User: The target is endoribonuclease L-PSP from Oscillospiraceae: MKHEKIQIVPPNSLKTKWSRAIRYGDLIFTTAHSAARPDGSMPTTPEEQIRGCFESLKNTLEAGGSGMDMVLHCDCFLAHREDFALMNQIFDEYFLGQGVPTTRSVTEVTFTAPKFLFEIQAIAGVKD

The starting minibinder is: VSGERRDVVVVDGYRVRFLIRLSPYPKSANRPLYVVRVVLLDADDPSDDFGSPEAKLNLLTTWDPAERSLEDLAREIVDAYR

Here is the predicted structure of the unmutated complex.
């Protein structure tokens, strides 16, 4: 595998001025993903945001040649700890049955804007 | 690397080169998805090197032929660059 720092650009957001993810060899590092839509709008419920974040992460990993089954570590950020049980339910929908389980941290945080309810970032390997 | 193919699209004074591989994560059993390495060059640049330092862009993305042609994807990339 060539050791290059390669920008990953998901197909629904072809921005090139900063990276949503970087591939280096067999590793992918992502930025924190929110549920923001391409038009800048944000889903208003925790469930919609959590699902949107996981879908966004999946799309980014697939653009890098990886997938949810190759997530090695993820950091999950909640605005409100009351959403932890819901987050776990939805997390299982995306990660359960994906081979060796990922490592994970889950933290309650104050986001830079009140509209954010959930974000996720990840490190993934690449499947050949 | 099995299943690799190369393609090029010229759009608005740019040459968009693709290295195309089948993704192990299809959209569905009958809907393949491709991982594409994309290099953006000036239209008169004949470079064949995907690692070229002269590239305007050098990135990975996906291509779903059911959603858009490769020509459409190339146009989207050029529009995002400009």
């Amino acid at each position: 595998m060539k050791h290059e720092k390669i920008q990953i650009v998901p197909p629904n957001s072809l921005k090139t001025k900063w990276s949503r993810a970087i591939r280096y060899g067999d590793l992918i590092f992502t930025t924190a993903h929110s549920a923001a839509r391409p038009d800048g709008s944000m889903p208003t419920t925790p469930e919609e945001q959590i699902r949107g974040c996981f879908e966004s992460l999946k799309n980014t990993l697939e653009a890098g040649g990886s997938g949810m089954d190759m997530v090695l570590h993820c950091d999950c950020f909640l605005a409100h700890r009351e959403d932890f049980a819901l987050m776990n339910q939805i997390f299982d929908e995306y990660f359960l049955g994906q081979g060796v389980p990922t490592t994970r941290s889950v933290t309650e945080v104050t986001f830079t804007a009140p509209k954010f309810l959930f974000e996720i970032q990840a490190i993934a390997g690449v499947k050949d | 690397v099995s299943g690799e193919r190369r393609d090029v699209v010229v759009v608005d004074g740019y040459r968009v080169r693709f290295l195309i591989r089948l993704s192990p994560y299809p959209k569905s059993a009958n809907r393949p998805l491709y991982v594409v390495r994309v290099v953006l060059l000036d239209a008169d640049d004949p470079s064949d090197d995907f690692g070229s330092p002269e590239a305007k862009l050098n990135l990975l993305t996906t291509w779903d032929p059911a959603e858009r042609s490769l020509e459409d994807l190339a146009r989207e990339i050029v529009d995002a660059y400009r």

Where do they meet?

Advisor: Binder strand 4 pairs with the target's backbone at Gln7 and Val9, while strand 3 and a loop reach target Glu4, Ile6 and the stretch from Glu62 to Asp69. All structures and binding effects here are computed, not measured.

User: What does Glu76→Val do?

Advisor: Glu76, on the binder's helix, grazes target Pro11. The change is predicted to be damaging. Valine only brushes target Leu14, and these faint contacts don't explain the loss.

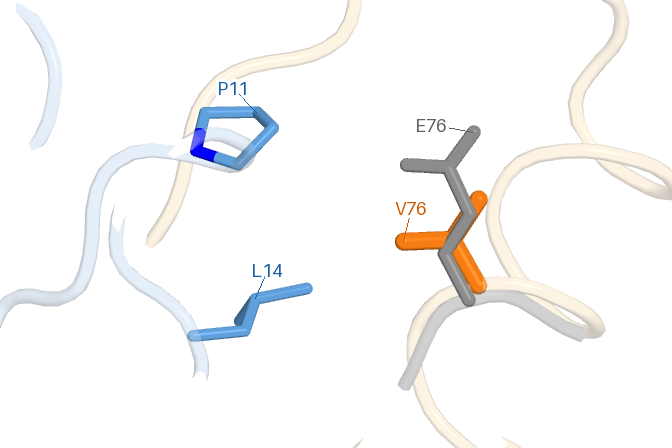
Glu76→Val near target Pro11 and Leu14, with the old side chain gray, the new one orange and target residues blue. Throughout, dashed lines are the polar contacts of just the one model drawn; the description keeps to bonds found in a majority of the models.

User: And Tyr25→Phe + Ala29→Gly + Leu60→Ile?

Advisor: In the binder's loop, Tyr25 hydrogen-bonds to target Asp69 and Ala29 makes no lasting contact. On strand 4, Leu60 rests against target Ile6, Ile8 and Arg23. Predicted binding is reduced, and the variant has no reliable placement. The missing hydroxyl or isoleucine's different branching could be responsible, but the effects can't be separated.

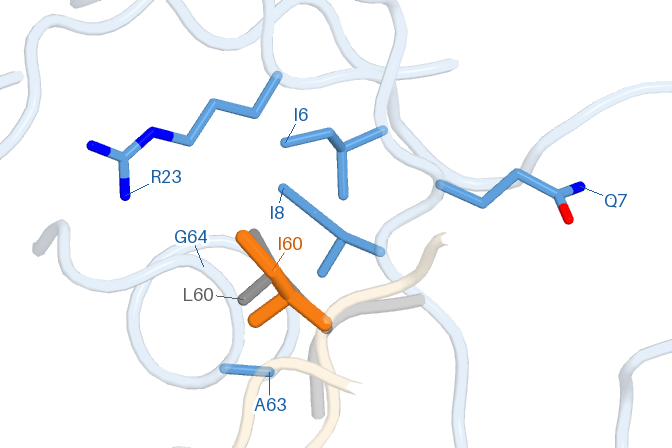
Leu60→Ile among target Ile6, Gln7, Ile8 and Arg23.

User: What about Thr62→Lys?

Advisor: Thr62, on strand 4, touches only target Ala63. This change is expected to help, and the variant becomes the parent for further changes. Lysine keeps that contact, reaches target Pro11, hydrogen-bonds to Asn59 and forms a salt bridge with Glu62. Its length and positive charge probably suit this acidic spot. Binder Lys27 and Leu33 also engage target Glu62, while Tyr25 leaves it.

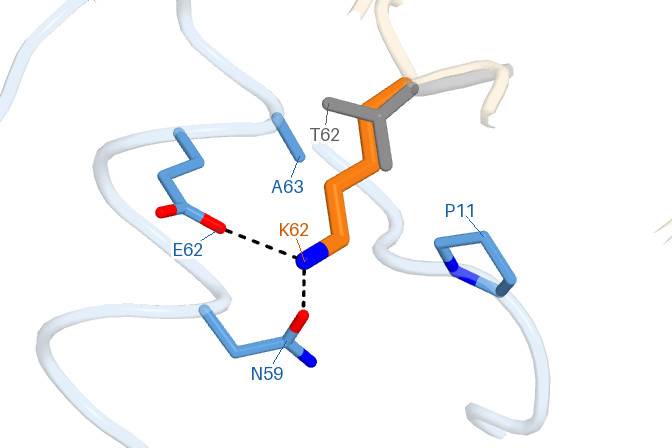
Thr62→Lys with target Pro11, Asn59, Glu62 and Ala63.

User: How does Arg37→Met fare?

Advisor: Arg37, on strand 3, forms a salt bridge with target Glu4 and lies against Ile6. Methionine is predicted to destabilize the complex severely. No trustworthy bound arrangement emerges, suggesting that a long nonpolar chain can't replace the charge pair.

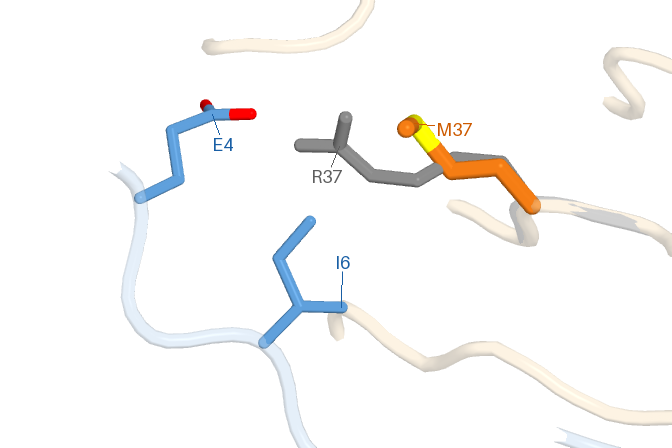
Arg37→Met overlaid on the parent's pose, beside target Glu4 and Ile6.

User: And Leu59→Phe?

Advisor: In the parent, Leu59 on strand 4 contacts target Val9. Predicted binding is improved, so this variant is the new parent. Phenylalanine covers both target Gln7 and Val9, probably because its broad ring spans more of the neighboring strand.

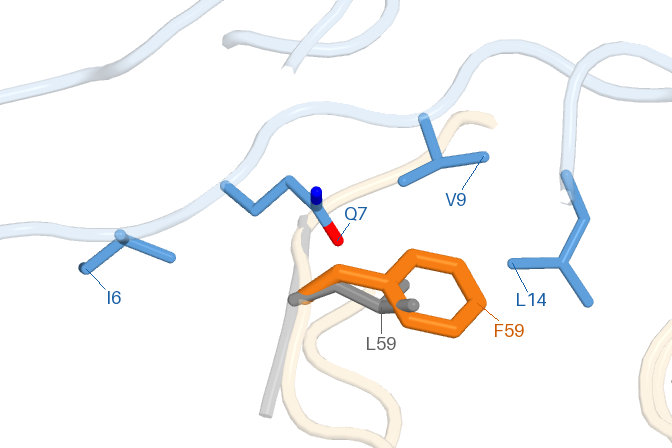
Leu59→Phe with target Ile6, Gln7, Val9 and Leu14.

User: What happens with Lys27→Val + Gly51→Gln + Leu57→Ala?

Advisor: Loop residue Lys27 has a salt bridge to target Glu62. Gly51, in another loop, and Leu57, on strand 4, have no persistent target partner. The combination is predicted to be advantageous, and all three changes carry forward. Gln51 skims target Glu4, while Val27 and Ala57 hold no contact. That leaves the gain unexplained, though the Lys27 salt bridge appears dispensable.

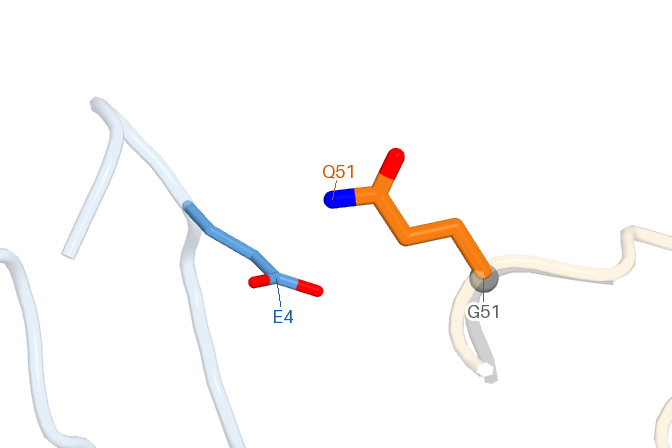
Gly51→Gln near target Glu4.

User: What about Leu60→Lys?

Advisor: Leu60 sits against target Ile6, Ile8 and Arg23, and its backbone hydrogen-bonds to Gln7 and Val9. Lysine is predicted to be very harmful. The binder can't be placed with confidence, plausibly because a positive charge fits poorly beside two isoleucines and an arginine.

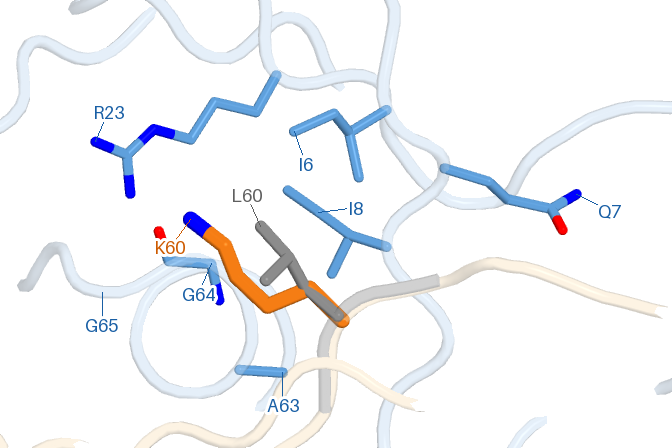
Leu60→Lys overlaid on the parent's pose, among target Ile6, Ile8 and Arg23.

User: And Leu33→Lys?

Advisor: Leu33, in a loop, leans on target Glu62. The change is expected to hurt. Lysine does form a salt bridge with that glutamate, and binder Tyr25 touches it again. Since binder Lys62 already pairs with it in the parent, a second charge may add too little to repay the lost leucine packing.

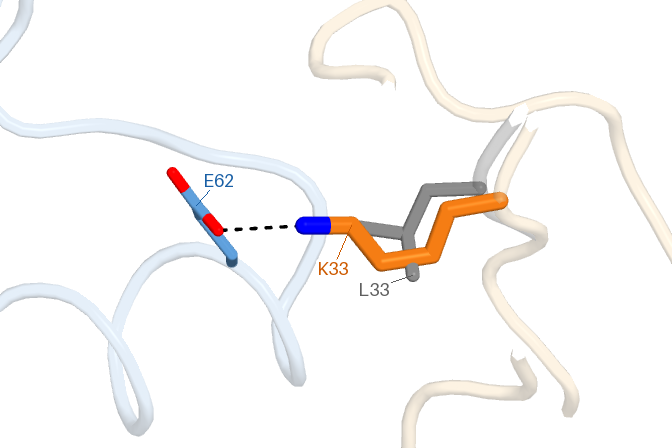
Leu33→Lys beside target Glu62.

User: What does Pro24→His do?

Advisor: Loop residue Pro24 only grazes target Gly65. Predicted binding is sharply reduced. Histidine reaches target Lys127, but binder Tyr25 loses its packing with target Ser66 and Gly67 and its hydrogen bond to Asp69. Proline's rigidity probably holds the tyrosine in position.

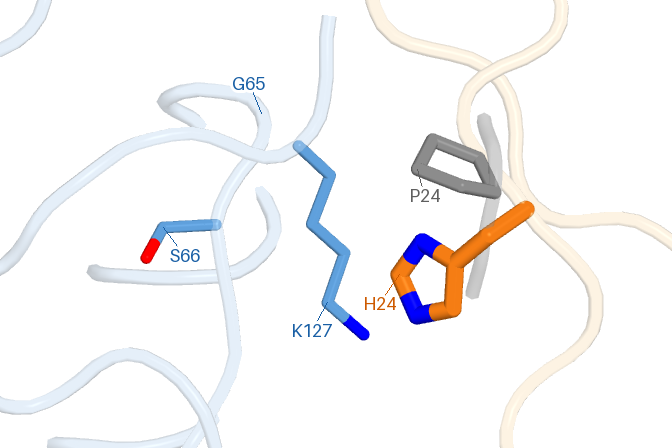
Pro24→His with target Gly65, Ser66 and Lys127.

User: How about Leu60→Met?

Advisor: This replaces the leucine nestled against target Ile6, Ile8 and Arg23. It is predicted to be tolerated, with no clear gain, so the parent keeps leucine. Methionine preserves the backbone hydrogen bonds and trades target Ile8 for Gly64. A flexible nonpolar chain of similar size seems to fill the space about as well.

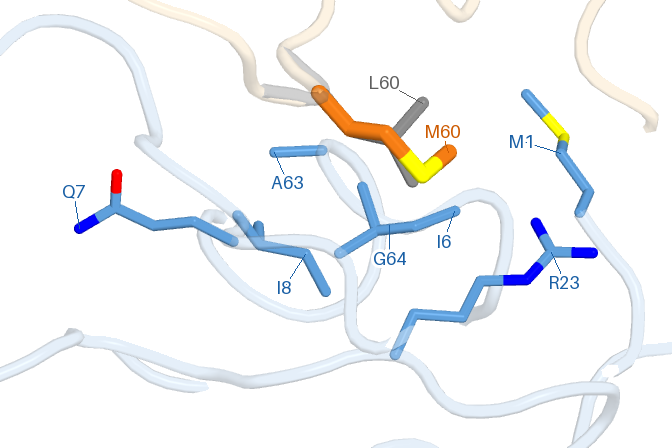
Leu60→Met among target Ile6, Ile8, Arg23 and Gly64.

User: And Lys62→Thr?

Advisor: Binder Lys62 contacts target Pro11, Asn59, Glu62 and Ala63. Restoring threonine is predicted to destabilize the complex. It retains only Ala63, and binder Leu33 loses its contact, though Tyr25 and Gln51 gain some packing. Lysine's hydrogen bond and salt bridge apparently still matter in this parent.

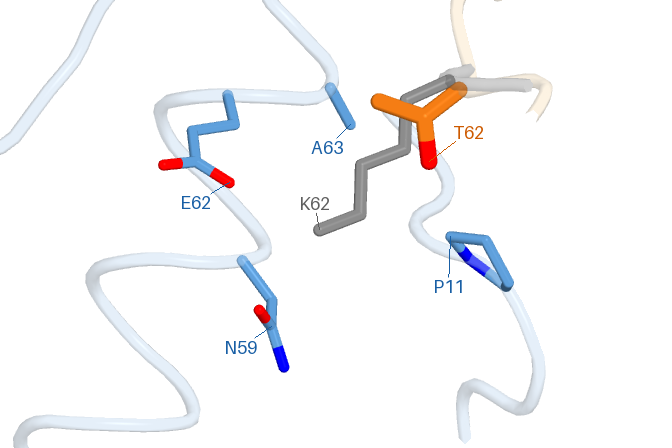
Lys62→Thr with target Pro11, Asn59, Glu62 and Ala63.

User: What about Thr61→Tyr?

Advisor: Thr61, on strand 4, hydrogen-bonds to the backbone of target Val9. Tyrosine is predicted to be harmful. Its ring meets target Val9, Pro10, Pro11 and Ala63, but the hydrogen bond disappears, and binder Leu33 and Val35 lose target Glu62 and Gly65 respectively. The added bulk may shift the binder's sheet.

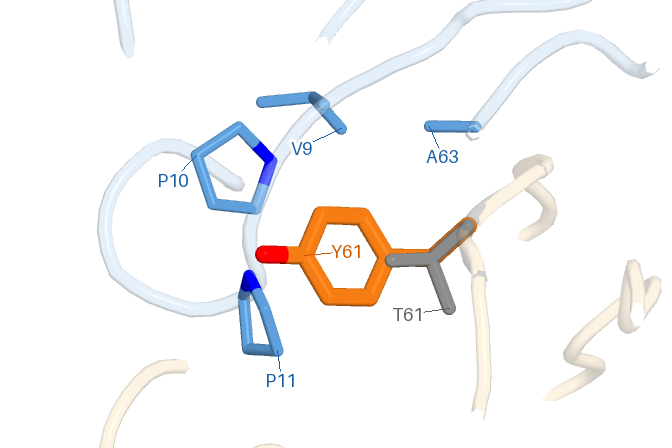
Thr61→Tyr beside target Val9, Pro10, Pro11 and Ala63.

User: How does Leu33→Pro + Phe59→Val + Lys62→Ser fare?

Advisor: Leu33 touches target Glu62, Phe59 covers target Gln7 and Val9, and Lys62 bonds to target Asn59 and Glu62. Together the changes are expected to hurt badly. Pro33 loses contact, Val59 keeps the same partners, and Ser62 reaches only target Pro11 and Ala63. Binder Tyr25 and Arg31 gain contacts, while Ala80 loses a backbone hydrogen bond to target Lys15. Losing lysine's polar interactions probably contributes, but no change is isolated here.

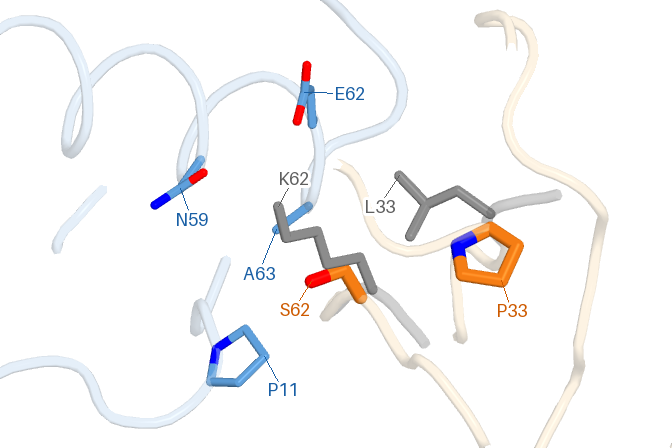
Lys62→Ser and Leu33→Pro with target Pro11, Asn59, Glu62 and Ala63.

User: And Asn58→Ser?

Advisor: Asn58, on strand 4, brushes target Gln7. Predicted binding is essentially unchanged, and the parent stays. Serine touches the same residue just as lightly, so this side chain probably contributes little.

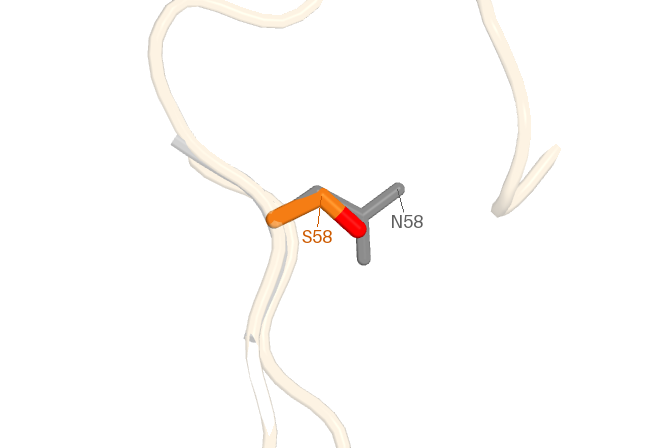
Asn58→Ser, with no target residue close enough to be drawn.

User: What does Thr61→Met do?

Advisor: It replaces the threonine bonded to target Val9's backbone. The change is predicted to be highly damaging. Methionine scarcely reaches target Val9 and Ala63, binder Leu33 and Val35 lose their contacts, and Lys62 leaves target Pro11. As with tyrosine, a larger residue forfeits the hydrogen bond, and methionine may fare worse because it offers little packing in return.

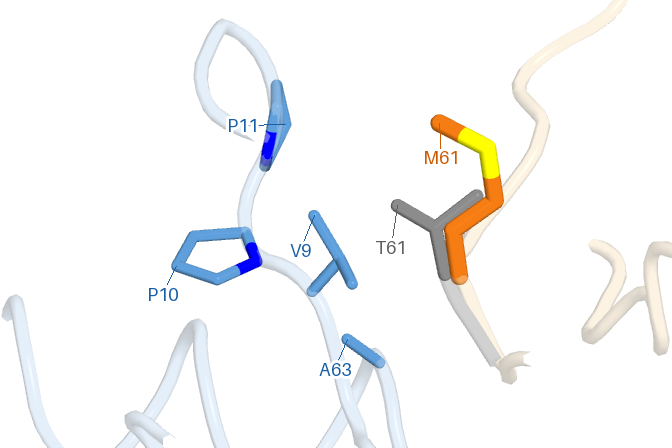
Thr61→Met beside target Val9, Pro10, Pro11 and Ala63.

User: What about Gln51→Lys + Leu60→Val + Lys62→Ile?

Advisor: Gln51 skims target Glu4, Leu60 lies against target Ile6, Ile8 and Arg23, and Lys62 bonds to target Asn59 and Glu62. Predicted binding is greatly reduced. Val60 keeps the backbone pairing but packs against target Ile6 alone, and Ile62 touches only target Pro11 and Ala63. Binder Leu33 also loses its contact. Together these losses probably outweigh the new packing of Lys51 on target Glu4 and Tyr25 on target Lys127.

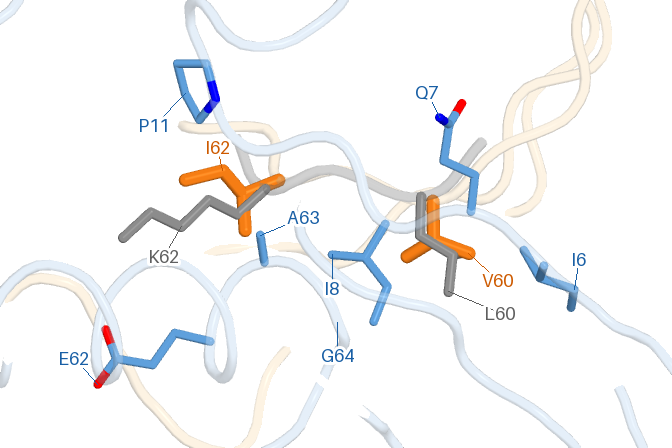
Leu60→Val and Lys62→Ile with target Ile6, Ile8, Pro11, Glu62 and Ala63.

User: Which design is best overall?

Advisor: It carries Lys27→Val + Gly51→Gln + Leu57→Ala + Leu59→Phe + Thr62→Lys. Its predicted binding is greatly improved over the start, and its interface is modelled with confidence.

Its sequence is: VSGERRDVVVVDGYRVRFLIRLSPYPVSANRPLYVVRVVLLDADDPSDDFQSPEAKANFLTKWDPAERSLEDLAREIVDAYR

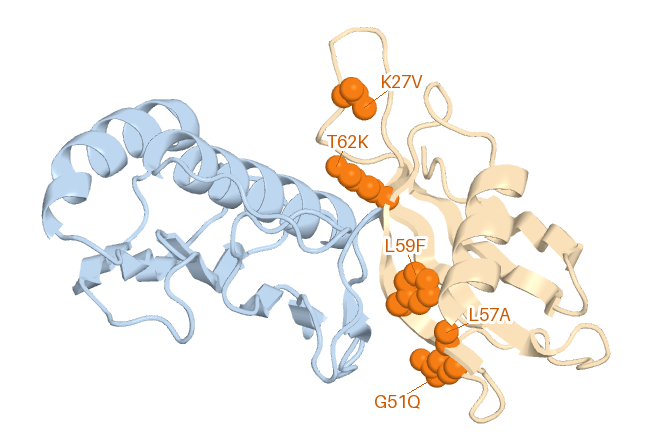
The whole final complex, with the target pale blue, the binder pale orange and side chains that differ from the start as orange spheres.

User: What does this target want from a binder?

Advisor: The predictions favor a strand paired with target Gln7 and Val9. Along that binder strand, they prefer phenylalanine at 59, nonpolar leucine or methionine at 60, a small hydrogen-bonding threonine at 61, and lysine at 62 to reach target Asn59 and Glu62. Around it, they favor Arg37 against target Glu4, Leu33 against target Glu62, and Pro24 supporting Tyr25 at target Asp69.

They disfavor a positive charge at binder position 60, bulk at 61, lysine at 33, histidine at 24, and losing the charge at 37 or 62. Extra contacts are not expected to help when they cost the hydrogen bond of Tyr25 or Thr61.